# Designing a minibinder against the C-type lectin lectoxin-Lio1

How do you grip a surface where exposed hydrophobic side chains sit among acids, bases and loop backbone? That is the problem at this site on lectoxin-Lio1, a C-type lectin from Folsomia candida. A binder has to cover the greasy parts while offering partners to any polar groups it takes out of water.

Target sequence: MSPHQKSLYFVVVVAVFLQVRQTASTTCGDDWTSFEDSKCFRFYDNFENKDVAAQTCSSIPTEPVNTARLVSVKSQPEQDFLNAWIYQELGVLNSIWLDGERFNSTHFVWADGDAMSFINWDDGFPTNQTGDNLCMEMSPKAGLKEVGATEDGKWKDVPCSKRNLVVCEKKPILTVPELRDIVYQLRDDQIQLRDDQNQLRANQIELLANQTQLRADQTQLRADQIQLRDNPVPIGFIYVQLPLHQSPQTLWPTVNWRDVSSSYAGLFFRTEGGTAAAFGTVQAESSNRLSDVSYYWFIEVLPIAITVPSTEWSSYVFSGLPPPTNNLYGGLRFKNTGSETRPRNMAVRVWVRV

Starting minibinder, 88 residues: MTKEEIERKVDELEKLFDEMLAAGPFSGEYLRDPAARKEFFDSIRAILNNPSLTDKQKLRTVKGMAYNAESGEGLPEDEALLKKFFAE

Predicted complex (target, then binder):
């Protein structure tokens, strides 16, 4: 190859490389390196602490706007790309910042809130039992010694005051198909929100109707309670008061009672029928008692019947003759006792609700 | 860079760290230990003498090592001195 042929070949290779490089970054824009049209990366040749590094990334004007941050590694393919790009293509021998921070003694989280499901910790990391290693880095292997050895980009927890190289990521520029898919999803979400609002309005109407019915039921229950309180017994109800028991006026103070004891004074009640008088008719006292006695003489003297008074001695049933000298004759007389035939009893009072 | 230039630059950096350590709180405080100091500057020499590295890779790597040794807790002038040193 002549010197001119070598020079022309070099110029053509450089020109083709530059064109391919520009074309490969069309979804990321200028100054960004594309990874599979899913992320864009940018390397800064600056050493900063974590806070300044994060601010460096977040301050970049991007398209899409406000998507630039420190690198987060969420898959093995992303890790493999960064290993090849940072440690082989760019030949970096220093650590870079990752956008993860310590959540607790055993877990880190990405700053965007995504769970750290992919991990690539170095052996023995995260190390923190008592330290202030709240930040994380991607670290090269010190002293790479073999041609063709691949960096594995292992992670270490480190103090946030450490100064590492700044590498930023952003979202790629949306394609027309991707933007269309987002617009259709937003439309579907809007339809669903409208349908949910209509369901909520229907539920509110039903709840209002139920509340109205419950208030009506409560009003009716209160009215029924008042009626029962004010009229606990029907008119004409009979109460029999025993000695030492309360009167019905004390037991039911909201209704009136009349003592009807005088209307039934001294009566015994019996069921209607048999030898009872007609319903409601007072039946006169009747008792078998001795009313008359007689004696018989065997000498054809007529029997003498003697009335026995209810409370006085009868005349003698005399069997003897009247002469005083023959007063050996005995006689009998009879007396009834008491004015009333009655069982053992107790007086009660009878009341009627009026 | 020649071996003599590398040793001169390392000596200048070592002197700069000595000045920072003497001036006040604790830029590179762990470098007061002679073993740590030897390891640190021997590592810098190993990077600068590695023929497989470009001058850009050597400068970047040593710059990162120096900034991390400074710790960021020292005098404000210490960072500015390191920035000035590496601007050359």
């Amino acid at each position: 190859m002549s010197p001119h042929q070598k020079s022309l070949y070099f110029v053509v290779v450089v020109a083709v490389f530059l064109q391919v490089r520009q074309t490969a970054s069309t979804t990321c824009g200028d100054d960004w390196t594309s990874f599979e049209d899913s992320k864009c990366f940018r390397f800064y040749d600056n050493f900063e602490n974590k806070d300044v590094a994060a601010q460096t990334c977040s301050s970049i004007p991007t398209e899409p706007v406000n998507t630039a941050r420190l690198v987060s590694v969420k898959s093995q393919p992303e890790q493999d790309f960064l290993n090849a790009w940072i440690y082989q293509e760019l030949g970096v021998l220093n650590s870079i910042w990752l956008d993860g921070e310590r959540f607790n003694s055993t877990h880190f989280v990405w700053a965007d809130g995504d769970a750290m499901s992919f991990i690539n910790w170095d052996d023995g990391f995260p190390t923190n039992q008592t330290g202030d290693n709240l930040c994380m880095e991607m670290s090269p292997k010190a002293g790479l010694k073999e041609v063709g050895a691949t960096e594995d980009g292992k992670w270490k927890d480190v103090p946030c005051s450490k100064r590492n190289l700044v590498v930023c990521e952003k979202k790629p520029i949306l394609t027309v198909p991707e933007l269309r898919d987002i617009v259709y999803q937003l439309r579907d979400d809007q339809i669903q929100l409208r349908d949910d609002q209509n369901q909520l309005r229907a539920n509110q109407i039903e709840l209002l109707a139920n509340q109205t019915q419950l208030r009506a039921d409560q009003t009716q229950l209160r009215a029924d309670q008042i009626q029962l309180r004010d009229n606990p017994v029907p008119i004409g109800f009979i109460y029999v008061q025993l000695p030492l028991h309360q009167s019905p006026q004390t037991l039911w103070p909201t209704v009136n009672w009349r003592d009807v004891s005088s209307s039934y004074a001294g009566l015994f009640f019996r069921t209607e029928g048999g030898t009872a008088a007609a319903f409601g008719t007072v039946q006169a006292e009747s008792s078998n008692r001795l009313s008359d006695v007689s004696y018989y003489w065997f000498i054809e003297v007529l029997p003498i019947a003697i009335t026995v008074p209810s409370t006085e001695w009868s005349s003698y049933v005399f069997s003897g003759l009247p002469p005083p000298t023959n007063n050996l004759y005995g006689g009998l007389r009879f007396k009834n006792t008491g004015s009333e035939t009655r069982p053992r009893n107790m007086a009660v009072r009878v009341w009627v609700r009026v | 860079m020649t071996k003599e230039e590398i040793e001169r630059k390392v000596d200048e950096l070592e002197k700069l760290f000595d000045e920072m350590l003497a001036a006040g709180p604790f830029s590179g405080e762990y470098l007061r230990d002679p073993a740590a100091r030897k390891e640190f500057f021997d590592s810098i020499r190993a990077i600068l003498n590695n023929p497989s590295l470009t001058d850009k890779q050597k400068l970047r790597t040593v710059k990162g090592m120096a900034y991390n040794a400074e710790s960021g807790e020292g005098l404000p002038e210490d960072e500015a001195l390191l920035k000035k040193f590496f601007a050359e």

All structures and binding changes here come from computer prediction, with nothing measured at the bench. Each mutant is compared with the parent, meaning the best design up to that point.

## 1. S43E + G64D

The S43E + G64D mutant is predicted to bind more tightly and becomes the parent. In binder helix 3, Gly64 only grazes the target's Phe47 and Asn94, whereas Asp64 rests against both and hydrogen-bonds to Asn94. In helix 2, Ser43 has no lasting contact, and Glu43 just brushes target Leu144. Binder Lys83 also picks up a salt bridge to target Glu48. Asp64 looks like the main contributor, but the swaps are not tested separately.

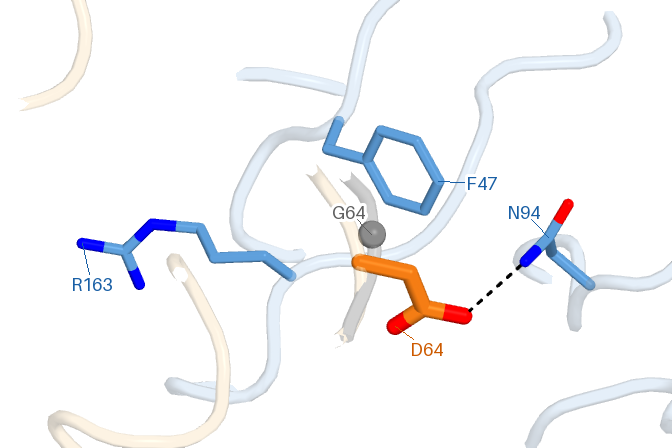
G64D beside target Phe47, Asn94 and Arg163, with the old side chain in gray, the new one in orange and target residues in blue. Only one of the repeated predictions is pictured each time, with dashes for its possible hydrogen bonds; the text counts only contacts that most of the models share.

## 2. E70Q

E70Q gives a predicted gain and is carried forward. Glu70, in a binder loop, has no settled partner, while Gln70 lies against target Arg163. The backbone of binder Gly72 gains a hydrogen bond to that arginine too. An acid might seem the natural match for arginine, but the neutral amide may let this loop settle closer.

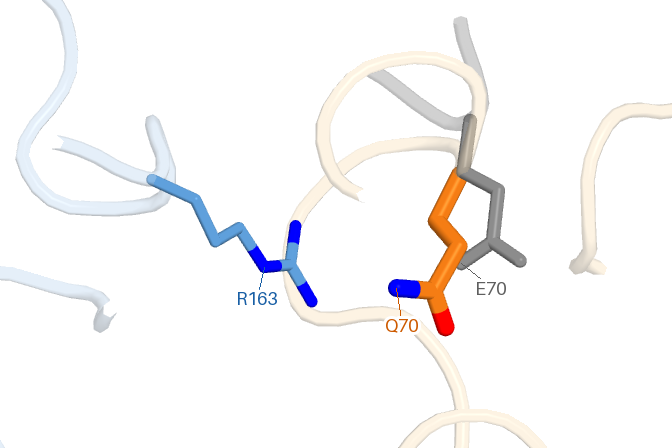
E70Q shown with target Arg163.

## 3. D64G + Y67F + E73Y

Together, D64G + Y67F + E73Y cause a large predicted loss, so the parent stays. Returning to Gly64 removes the hydrogen bond to target Asn94 and most of the contact with Phe47. Further along helix 3, Phe67 keeps the tyrosine's contact with target Arg163 but loses Phe47. In the loop, Tyr73 gives up Glu73's contact with target Ser161 and its backbone hydrogen bond to Arg163. Any of these changes could contribute.

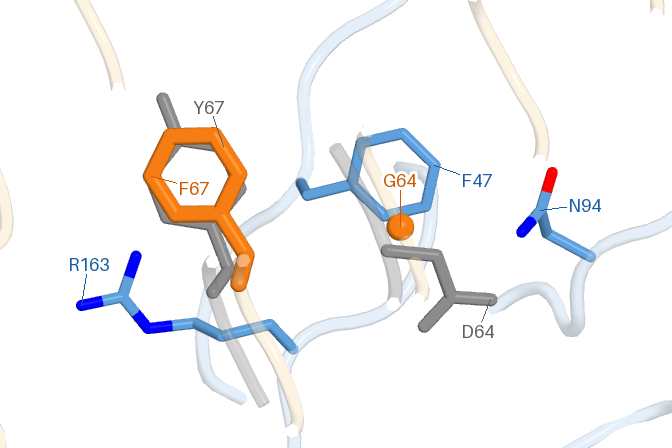
D64G and Y67F near target Phe47, Asn94 and Arg163.

## 4. I47L + L53I + E73D

With I47L + L53I + E73D, the binder is predicted to bind more tightly, and all three swaps enter the parent. Binder position 47, in helix 2, has no lasting target contact either way. Loop residue 53 trades target Leu144 for Leu93, and Asp73 keeps the backbone bond to target Arg163 while letting go of Ser161. Binder Thr61 gains a hydrogen bond to target Asn94, which suggests a better overall seating, though no single swap can take the credit.

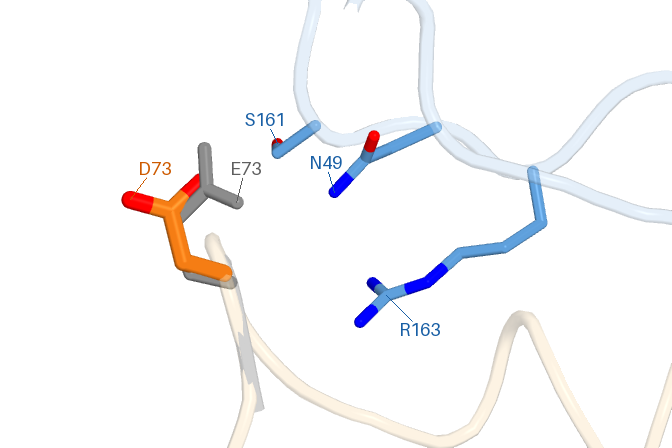
E73D with target Asn49, Ser161 and Arg163.

## 5. R60M

R60M is predicted to bind more weakly and is dropped. From helix 3, Arg60 forms a salt bridge with target Asp45 and lies against Phe47, Asn94 and Leu165. Of these, Met60 retains only Leu165. Methionine can imitate arginine's hydrocarbon stem but not its charged tip, and this spot appears to reward both.

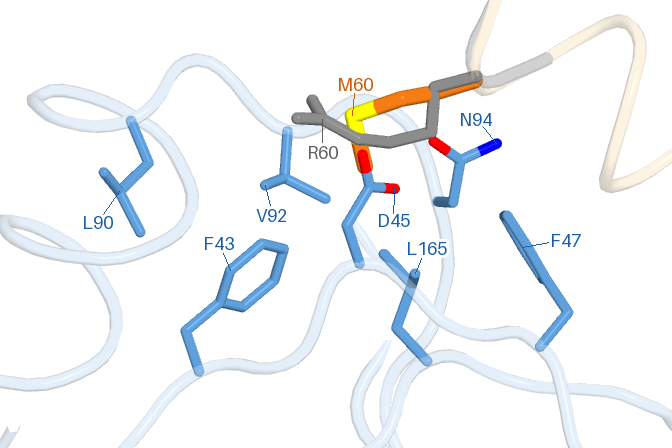
R60M among target residues including Asp45, Phe47, Asn94 and Leu165.

## 6. K83Q

For K83Q the result is a predicted loss, and the parent keeps its lysine. Lys83, in helix 4, pairs with target Glu48, whereas neutral Gln83 loses that salt bridge and only skims target Arg163. A close approach between the like charges of binder Glu79 and target Glu48 also disappears, but that relief apparently fails to compensate.

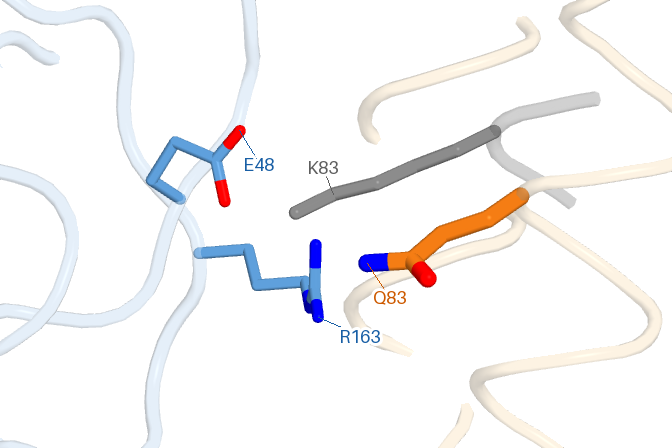
K83Q alongside target Glu48 and Arg163.

## 7. E43A + Q70H

The E43A + Q70H mutant is predicted to bind more weakly and is set aside. In the current parent, Glu43 makes a salt bridge with target Lys145, which alanine cannot replace. His70 hardly reaches target Arg163, where Gln70 sits snugly, and the binder's Gly72 backbone loses its bond to that arginine. Either swap, or both, could be responsible.

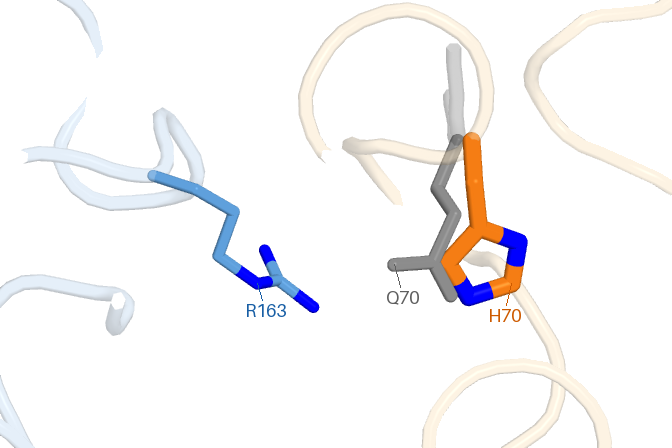
Q70H next to target Arg163.

## 8. D73E

D73E leaves predicted binding about the same, so Asp73 stays. Both acids hydrogen-bond to target Arg163 through their backbone, which probably explains why an extra methylene in the side chain matters so little.

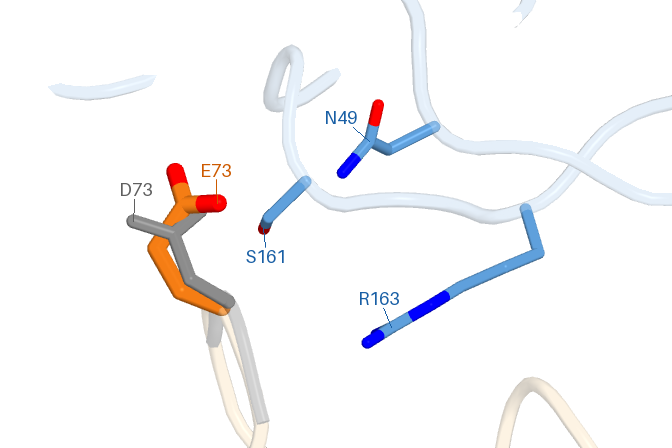
D73E near target Asn49, Ser161 and Arg163.

## 9. R60Q + K63Q + Y67F

A large predicted loss follows R60Q + K63Q + Y67F, and none of the swaps is kept. In the parent, these helix 3 residues all touch target Phe47, with Arg60 also bridging to Asp45 and Tyr67 leaning on Arg163. The mutant cannot be placed reliably on the target, so its contacts are unknown. Disturbing the cover over Phe47 while removing the salt bridge is a plausible cause.

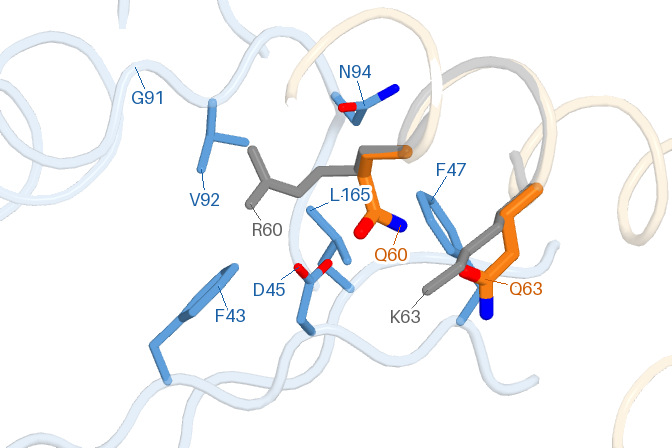
R60Q and K63Q, overlaid on the parent's pose, with target residues including Asp45, Phe47 and Leu165.

## 10. R60Q + T61I

R60Q + T61I is predicted to bind far more weakly, leaving the parent unchanged. No trustworthy bound arrangement emerges, so we can only reason from the parent. Gln60 lacks the charge that pairs with target Asp45. Neighbouring Thr61 touches target Leu144 and hydrogen-bonds to Asn94, and isoleucine keeps its branching but lacks its hydroxyl. The effects cannot be separated here.

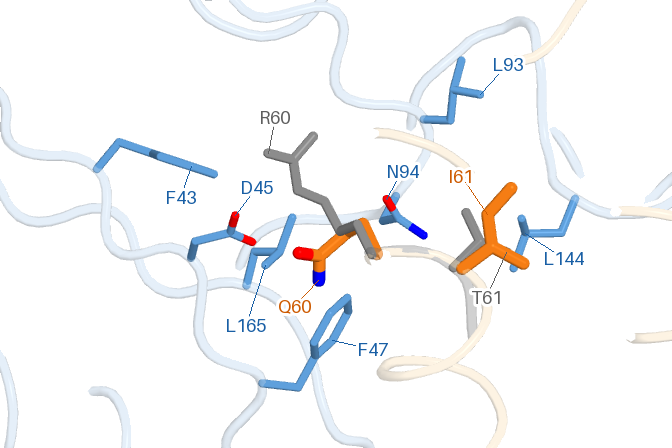
R60Q and T61I, superimposed on the parent's pose, with target residues including Asp45, Phe47, Asn94 and Leu144.

## 11. N68S

On its own, N68S produces a large predicted loss and is discarded. Asn68, in helix 3, nestles against target Arg163 and hydrogen-bonds to its backbone. With serine, the binder's placement becomes uncertain. Serine can form hydrogen bonds too, but it may be too short to make this one.

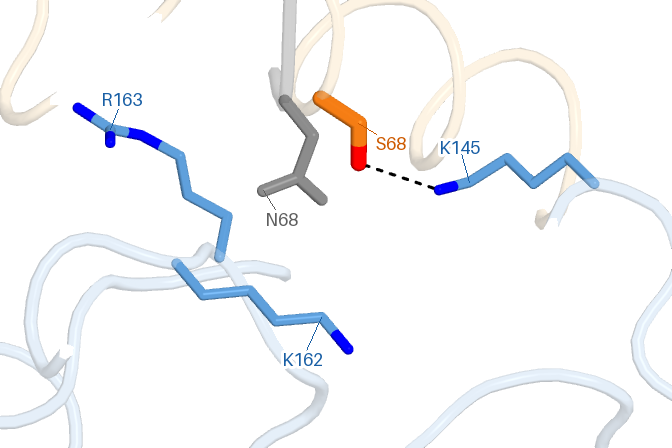
N68S with target Lys145, Lys162 and Arg163.

## 12. N68D

N68D is predicted to bind much more weakly, so Asn68 remains. Asp68 leaves target Arg163 for a salt bridge with Lys145, and binder Gln70, Gly72 and Asp73 all lose their hold on Arg163. Aspartate matches asparagine in size but lacks its hydrogen-bond-donating NH2. Taken with the serine result, this suggests that the position needs both the reach and the chemistry of the amide.

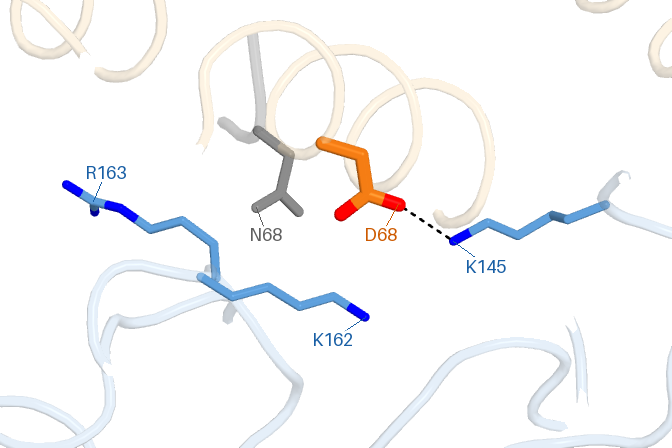
N68D beside target Lys145, Lys162 and Arg163.

## 13. R60A + D73G

Combining R60A + D73G brings a large predicted loss, and the parent stands. The modelled complex is too uncertain to read contacts from. Alanine has neither the charge for target Asp45 nor the length to span Phe47 and Leu165. Gly73 could in principle keep the backbone bond to target Arg163, but may make the loop floppier. Each swap's share is unclear.

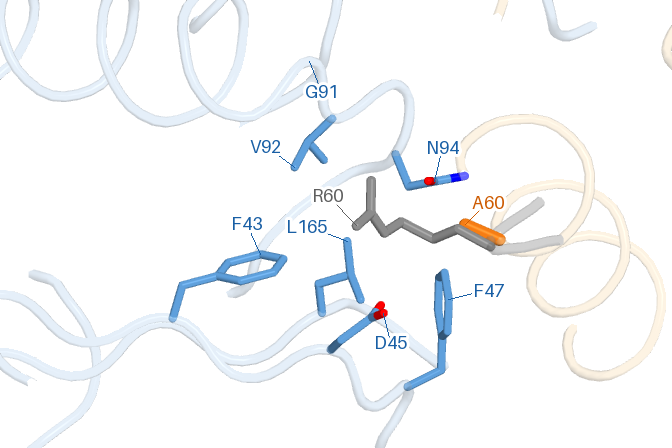
R60A among target residues including Asp45, Phe47, Asn94 and Leu165.

## 14. E43W

The E43W mutant is predicted to bind far more weakly and is not retained. Tryptophan removes the helix 2 charge that pairs with target Lys145, and no dependable binding mode is found. The lost salt bridge would also fit the alanine in mutant 7, and the bulky ring may add a steric penalty.

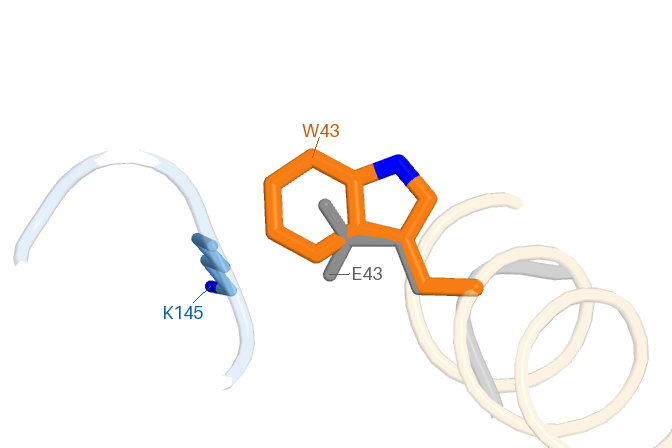
E43W, laid onto the parent's pose, with target Lys145.

## What this target wants from a binder

The best design overall is mutant 4, which carries S43E + I47L + L53I + G64D + E70Q + E73D. It is predicted to bind far more tightly than the start, with a confidently modelled interface.

Final sequence: MTKEEIERKVDELEKLFDEMLAAGPFSGEYLRDPAARKEFFDEIRALLNNPSITDKQKLRTVKDMAYNAQSGDGLPEDEALLKKFFAE

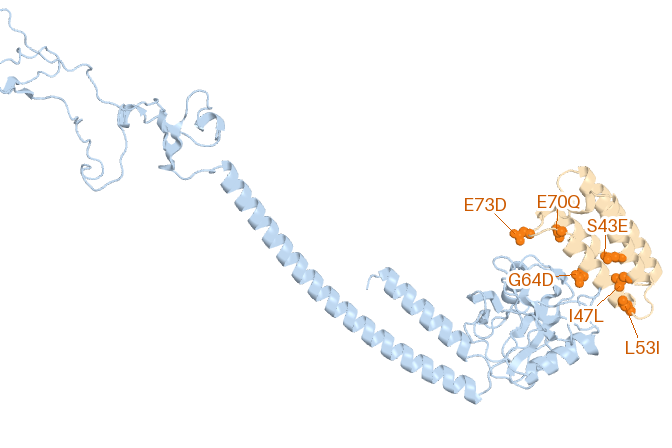
The whole final complex, with the target pale blue, the binder pale orange and side chains that differ from the start as orange spheres.

The predictions favor an interface carried by binder helix 3. The clearest preferences are arginine at 60, combining a charge for target Asp45 with a long stem, and asparagine at 68, bonding to the backbone of target Arg163. Lys63, Asp64 and Tyr67 cover target Phe47, while Thr61 and Asp64 give target Asn94 polar partners, although these positions are only tested in combinations.

Around that helix, the favored design has glutamine at 70 against target Arg163 and a loop backbone at 72 and 73 that can bond to it, with either acid serving at 73. Opposite charges complete the fit: glutamate at 43 for target Lys145, and lysine at 83 for target Glu48.

The predictions argue against neutralizing the salt bridges at 43, 60 and 83, putting a bulky aromatic at 43, or replacing Asn68 with a shorter or acidic residue, even when that buys a new salt bridge.